Scientist: The target is a thiol-disulfide isomerase/thioredoxin from Actinomycetes: MTPRLQLMTREGCHLCEEAAATLAQLAAEAGLEPPESIDVDADPETQAEFGDRVPVVLLDGREHSYFAVDVPRLRRDLG

The starting nanobody, numbered sequentially along its chain, is: QVQLVESGGGLAQAGGSLRLSCAASGRTSSIEVIAWFRQPPGKEREFVAAHSWRGDGRDYADSVKGRFTISRDNAKNTVYLQMNSLKPEDTAVYYCAASSRSGTMYISDYDYWGQGTQVTVSS

In silico complex, binder last:
């Protein structure tokens, strides 16, 4: 079962750590499974698609925002 | 309370280069993303490139990948757009924009805008 929220992330990325904490909080508020973190450098296709734009937030398999979590919009889309 | 001022526009020949600058001032610590949009003659404003304000992330429209490079100078609160291999189709008013939320290609998600700088590429 894939969580509704996923984060494209990279090791050593401070903004990715901030985004992960924010997504975990929003997932808990919405009663969702914890977000899945995906290391973009573990897979060449993922690195090519997302690596330049981490952190990238996905909702239900679709890109929602990048560089940061758009908190107001994500709350609206989860509610 | 963020002000954005573009500079560096002008006239170029096809195949030439220009470098645009966007200087940010005011409450710049609230910004997450700074981006370039452009409005070609008779067309709507379109996304060109974005840079994370606090990190290294970058995004480009497909039409400019490999030709344009966005970069940032933290010491000057300035973002640059290096435009190489210019084409007449790159002719537009180029706008700097900033968002306090996230990176996005959608014009409506940007809170702050500069006045624009004209780029004209002759054939």

Colleague: Every structure and binding outcome here is predicted from modelled complexes, not measured.

Scientist: Binder Ser102, in CDR3, rests against target Ala68 and Asp70. Is Ser102→Trp affinity-enhancing, affinity-reducing or neutral?

Colleague: Strongly affinity-reducing, by prediction. Tryptophan keeps both contacts, but binder Glu32 and Arg101 lose their packing against target Ala68 and Asp70, respectively. Its bulk probably displaces them.

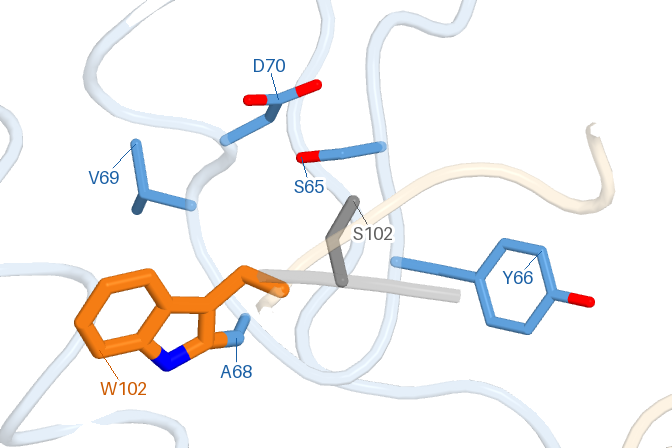
Ser102→Trp near target Ala68 and Asp70, with the old side chain gray, the new one orange and target residues blue. The close-ups each come from a single predicted structure, whose polar contacts are dashed; only those that persist from model to model count as bonds in the text.

Scientist: Binder Arg54, in CDR2, lies against target Leu15 and salt-bridges Glu18. Would Arg54→Lys with Ser102→Pro compromise the hold?

Colleague: Yes, the predicted hold weakens. Lysine loses the bridge and only grazes Leu15, perhaps lacking reach. Proline adds target Ser65 and Val69, but binder Glu32 and Arg101 again lose their packing. Either mutation could be responsible.

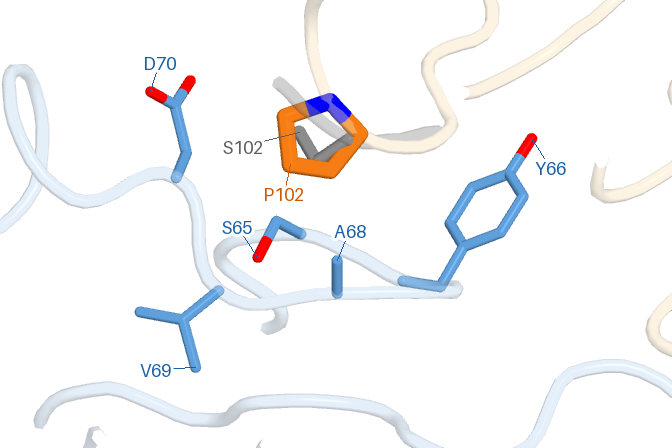
Ser102→Pro beside target Ser65, Ala68, Val69 and Asp70.

Scientist: Binder Glu32, in CDR1, touches target Ala68. Which way does Glu32→Lys with Ser102→Pro push binding?

Colleague: Sharply downward in the model. Lysine finds no stable partner, proline meets target Ser65, Ala68 and Asp70, and binder Arg101 loses its packing. The charge reversal may add to a cost from proline.

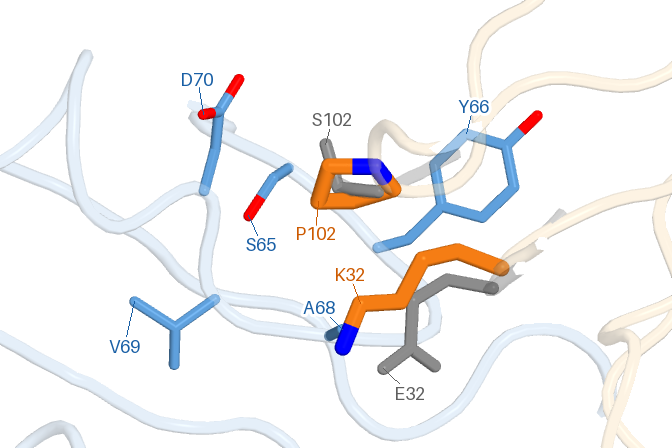
Glu32→Lys and Ser102→Pro near target Ser65, Ala68 and Asp70.

Scientist: Binder Gly57, in CDR2, grazes target Asp52 and Phe67, while binder Gly103, in CDR3, hydrogen-bonds backbone to backbone with target Tyr66. With only Gly57→Ser and Gly103→Glu, would binding stay the same?

Colleague: No, it is predicted to fall steeply. No reliable binding arrangement emerges, so contacts cannot explain why. One or both positions may lack room for a side chain.

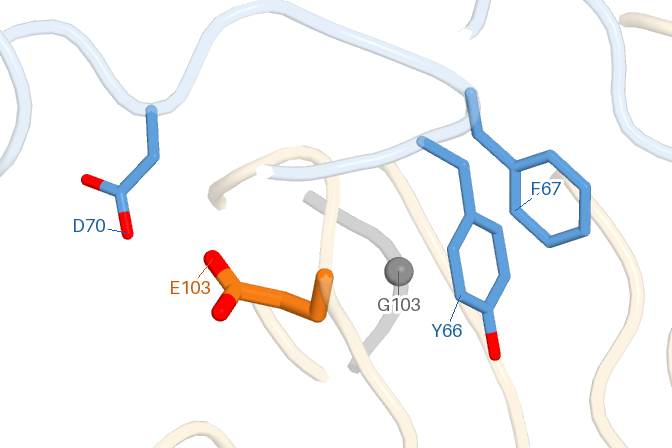
Gly103→Glu superimposed on the earlier pose, near target Tyr66, Phe67 and Asp70.

Scientist: How would you classify Glu32→Met alone, at the contact with target Ala68?

Colleague: As affinity-reducing in the model. Methionine only brushes Ala68, so a more hydrophobic side chain apparently buys no better packing here.

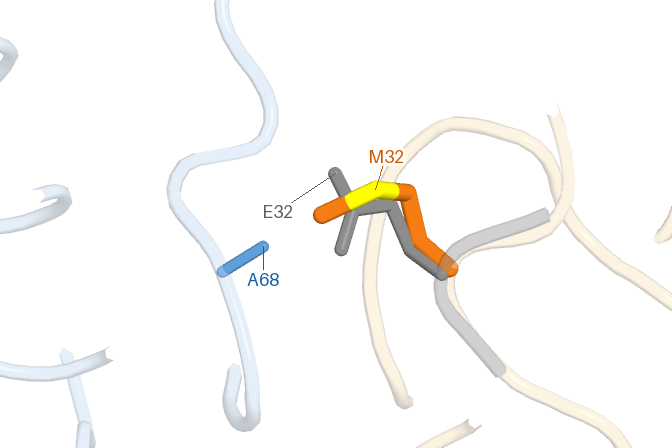
Glu32→Met beside target Ala68.

Scientist: Binder Asp59, in CDR2, contacts target Arg53 and hydrogen-bonds to Tyr66, which binder Thr104 grazes from CDR3. Would Asp59→Tyr, Ser102→Pro and Thr104→Gly loosen the hold?

Colleague: Yes, the predicted loss is large. Tyrosine touches target Asp52, Arg53, Tyr66 and Phe67 and hydrogen-bonds to Arg53. Proline adds target Ser65, glycine's backbone bonds to Tyr66, and binder Lys65 salt-bridges Asp52. However, binder Arg54 and Glu32 lose their contacts, which may outweigh those gains.

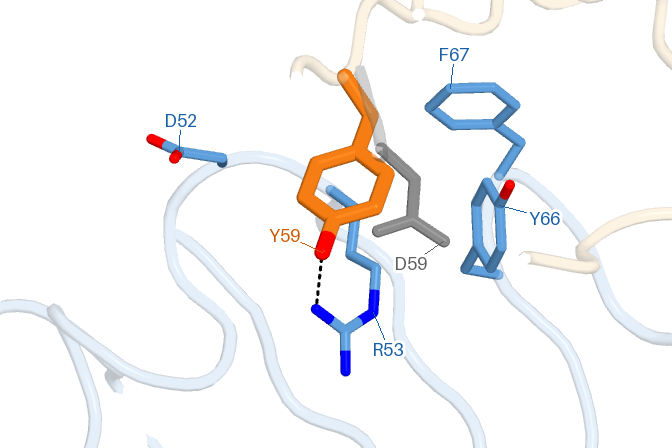
Asp59→Tyr among target Asp52, Arg53, Tyr66 and Phe67.

Scientist: In which direction does Arg54→Phe move binding, given arginine's contacts with target Leu15 and Glu18?

Colleague: Downward, by prediction. Phenylalanine still lies against Leu15 but cannot form the salt bridge, and binder Glu32 slips off target Ala68. Hydrophobic contact alone seems insufficient.

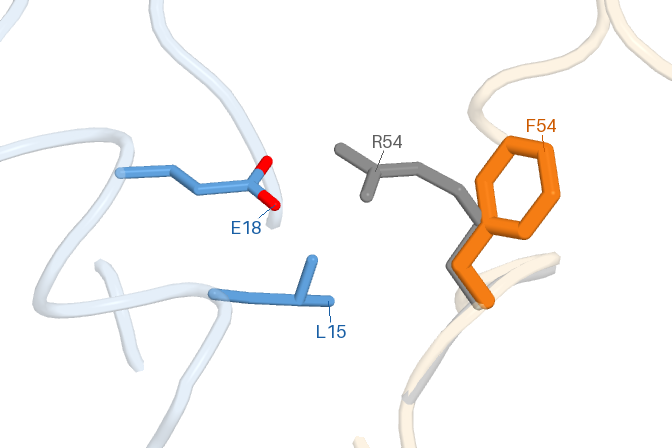
Arg54→Phe beside target Leu15 and Glu18.

Scientist: Binder Ala50, His51 and Gly57, in CDR2, all skim target Phe67; Ala50 also skims target Tyr66, and Gly57 target Asp52. Would Ala50→Ser, His51→Val and Gly57→Tyr leave binding unchanged?

Colleague: No, computed binding drops greatly, with no dependable pose. Crowding by tyrosine is plausible, but the three effects cannot be separated.

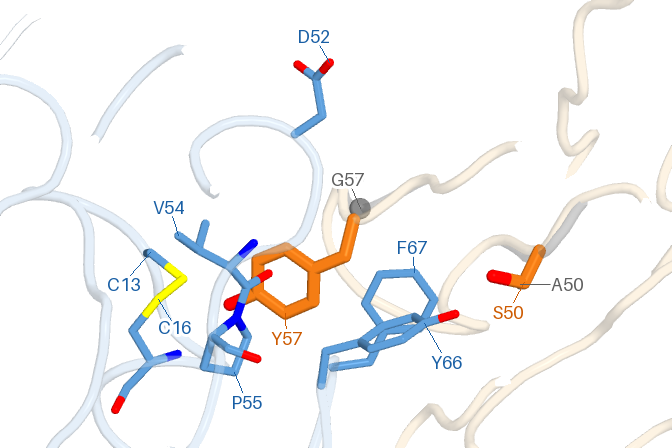
Gly57→Tyr and Ala50→Ser superimposed on the earlier pose, near target Asp52, Tyr66 and Phe67.

Scientist: Binder Arg58, in CDR2, pairs its backbone with that of target Asp52, as binder Gly103 does with target Tyr66. What category fits Arg58→Thr with Gly103→Ser?

Colleague: Predicted affinity-reducing. Both backbone bonds survive, and serine adds a hydrogen bond to Tyr66 and packing against target Tyr66 and Phe67. Binder Arg101 approaches target Arg76, possibly causing repulsion; otherwise the contacts offer little explanation.

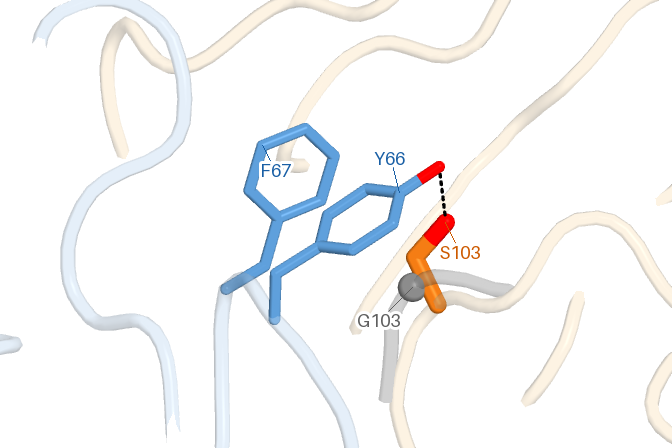
Gly103→Ser beside target Tyr66 and Phe67.

Scientist: Would Ser102→Ala, where serine meets target Ala68 and Asp70, compromise the hold?

Colleague: Unlikely; the predicted hold tightens, and this replaces the starting sequence as the working design. Alanine keeps the same contacts. It probably fits the limited space while avoiding the cost of burying a hydroxyl.

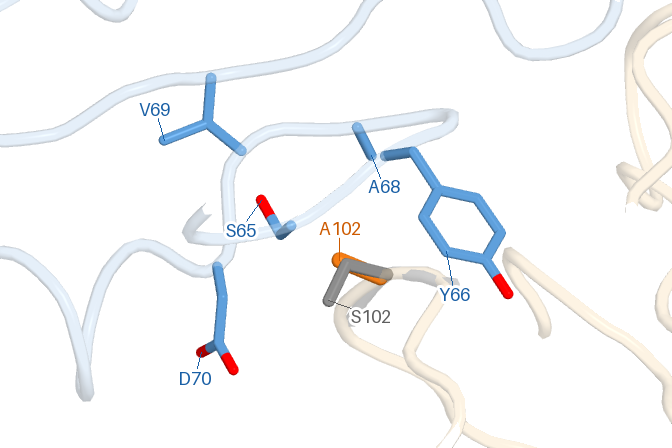
Ser102→Ala beside target Ala68 and Asp70.

Scientist: Binder Val33, in CDR1, sits against target Phe67. Where does Val33→Arg send binding?

Colleague: Far downward in the prediction, leaving no credible pose. A long, charged side chain probably suits this aromatic contact much less than compact valine does.

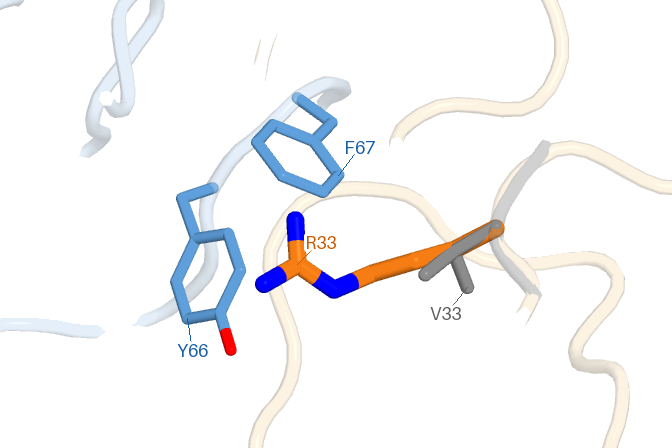
Val33→Arg superimposed on the earlier pose, near target Tyr66 and Phe67.

Scientist: Binder Gly103 bonds to target Tyr66, and binder Thr104 now brushes target His64, Tyr66 and Arg73. If Gly103→Ser and Thr104→Gly were the only differences, would binding hold steady?

Colleague: No, a large decrease is expected. Serine makes the same extra contacts as before, while Gly104 has no lasting partner. Moving the glycine may alter the loop's preferred shape, though the contacts do not settle that.

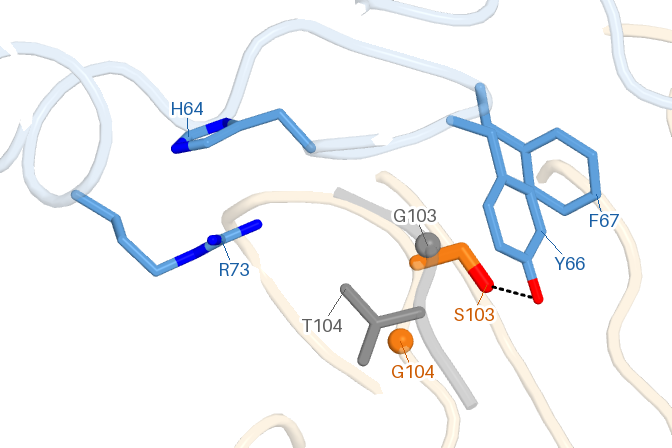
Gly103→Ser and Thr104→Gly near target His64, Tyr66, Phe67 and Arg73.

Scientist: Binder Arg101, in CDR3, touches target Pro72 and salt-bridges Asp70, while binder Gly57 skims target Asp52 and Phe67. How do you categorise Gly57→Pro with Arg101→Val?

Colleague: Affinity-reducing, as modelled. Proline presses against target Leu15, Arg53 and Phe67, and binder Ala50 settles onto Phe67. Valine keeps only the packing against Asp70, and binder Glu32 loses target Ala68. Neither mutation can be blamed alone.

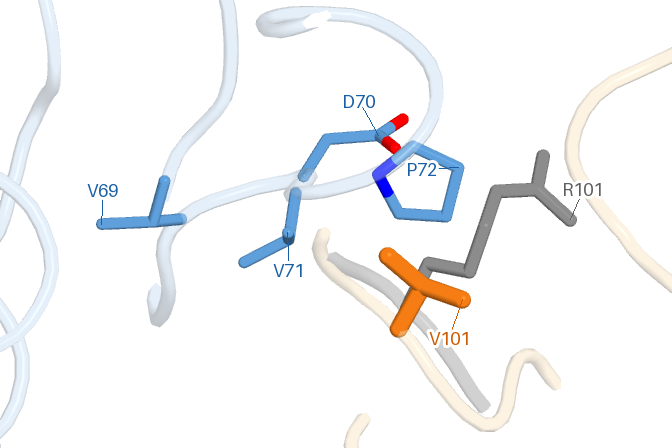
Arg101→Val near target Asp70 and Pro72.

Scientist: Would Arg58→Ala, at the backbone bond to target Asp52, with Thr104→Ser, at the light contacts around target Tyr66, weaken the grip?

Colleague: Probably not; predicted binding improves, and both join the working design. Alanine keeps the backbone bond, suggesting arginine's side chain is dispensable, and serine just brushes Tyr66. Binder Asp109 gains a salt bridge with target Arg73, which may contribute.

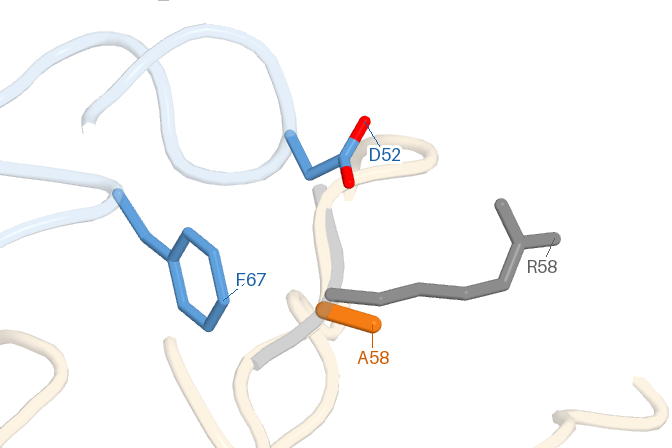
Arg58→Ala near target Asp52 and Phe67.

Scientist: Binder Ser52, in CDR2, rests on target Phe67, and binder Gly103 bonds to target Tyr66. Which way do Ser52→Asn and Gly103→Ser push binding?

Colleague: Steeply downward, by prediction, with no trustworthy pose. Both enlarge small residues beside the target's aromatic pair, so crowding is a possible cause.

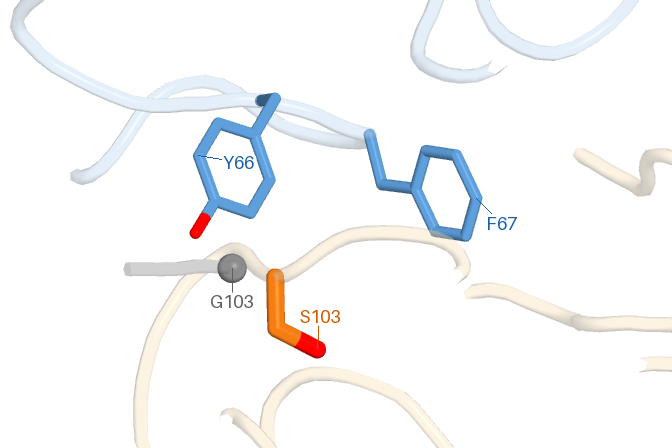
Gly103→Ser near target Tyr66 and Phe67.

Scientist: Binder Arg54 still engages target Leu15 and Glu18. With Arg54→Phe as the sole change to the present working design, would binding remain the same?

Colleague: No, modelled binding falls greatly. This time phenylalanine keeps no steady contact at all, which suggests that the salt bridge helps anchor this part of CDR2.

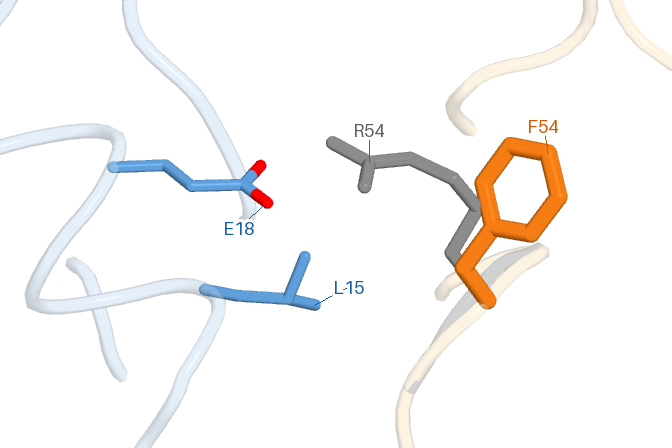
Arg54→Phe near target Leu15 and Glu18.

Scientist: Binder Ala58 bonds to target Asp52, and binder Arg101 engages target Asp70 and Pro72. Binder Asp109, in CDR3, salt-bridges target Arg73 but lies near the like-charged Asp70. How would you classify Ala58→Thr, Arg101→Asp and Asp109→Gln together?

Colleague: Predicted affinity-enhancing, so all three are kept. Threonine preserves the backbone bond, and glutamine hydrogen-bonds to both Asp70 and Arg73. Asp101 still touches Asp70 and Pro72 but trades its salt bridge for a like-charge pairing, and binder Asp59 loses a salt bridge with target Arg53. Neutral glutamine may more than repay these costs, though no design isolates it.

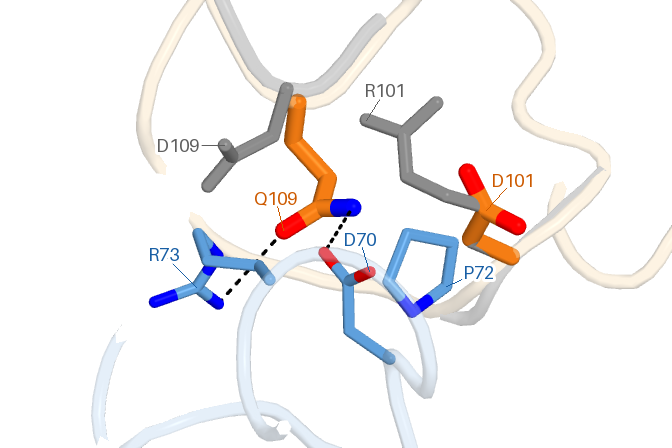
Arg101→Asp and Asp109→Gln near target Asp70, Pro72 and Arg73.

Scientist: Which design is best overall?

Colleague: The one carrying Arg58→Thr, Arg101→Asp, Ser102→Ala, Thr104→Ser and Asp109→Gln. Its interface is confidently modelled, and it is predicted to bind far better than the start: QVQLVESGGGLAQAGGSLRLSCAASGRTSSIEVIAWFRQPPGKEREFVAAHSWRGDGTDYADSVKGRFTISRDNAKNTVYLQMNSLKPEDTAVYYCAASSDAGSMYISQYDYWGQGTQVTVSS

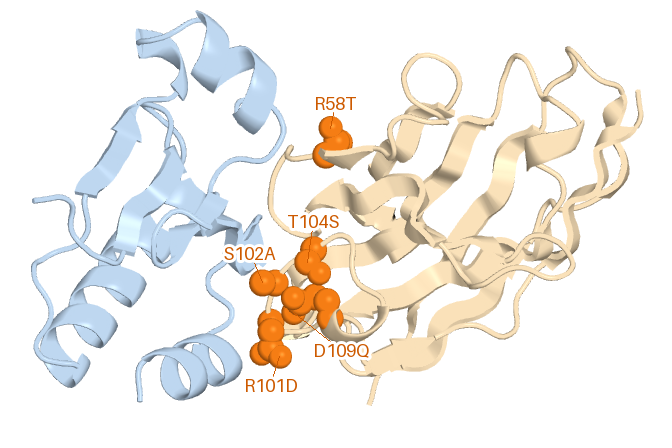
The final complex, with the target pale blue, the binder pale orange and side chains that differ from the start as orange spheres.

Scientist: What does this target want from a binder?

Colleague: Around target Tyr66, Phe67 and Ala68, the predictions favor compact binder residues: Val33, Ser52, Ala102 and Gly103. They favor binder Arg54 for reaching both target Leu15 and Glu18, and retain binder Asp59 against target Arg53 and Tyr66. Binder position 58 works through its backbone and accepts alanine or threonine. Near target Asp70 and Arg73, the favored combination has a neutral hydrogen-bonding residue at binder position 109 and needs no positive charge at 101.

They disfavor bulk at binder position 102, arginine at 33, methionine at 32 and replacing Arg54. Every design with Pro102, or without Gly57 or Gly103, is also predicted to bind worse, although those mutations always come with others. Extra contacts alone are a poor guide, especially when established ones are lost in exchange.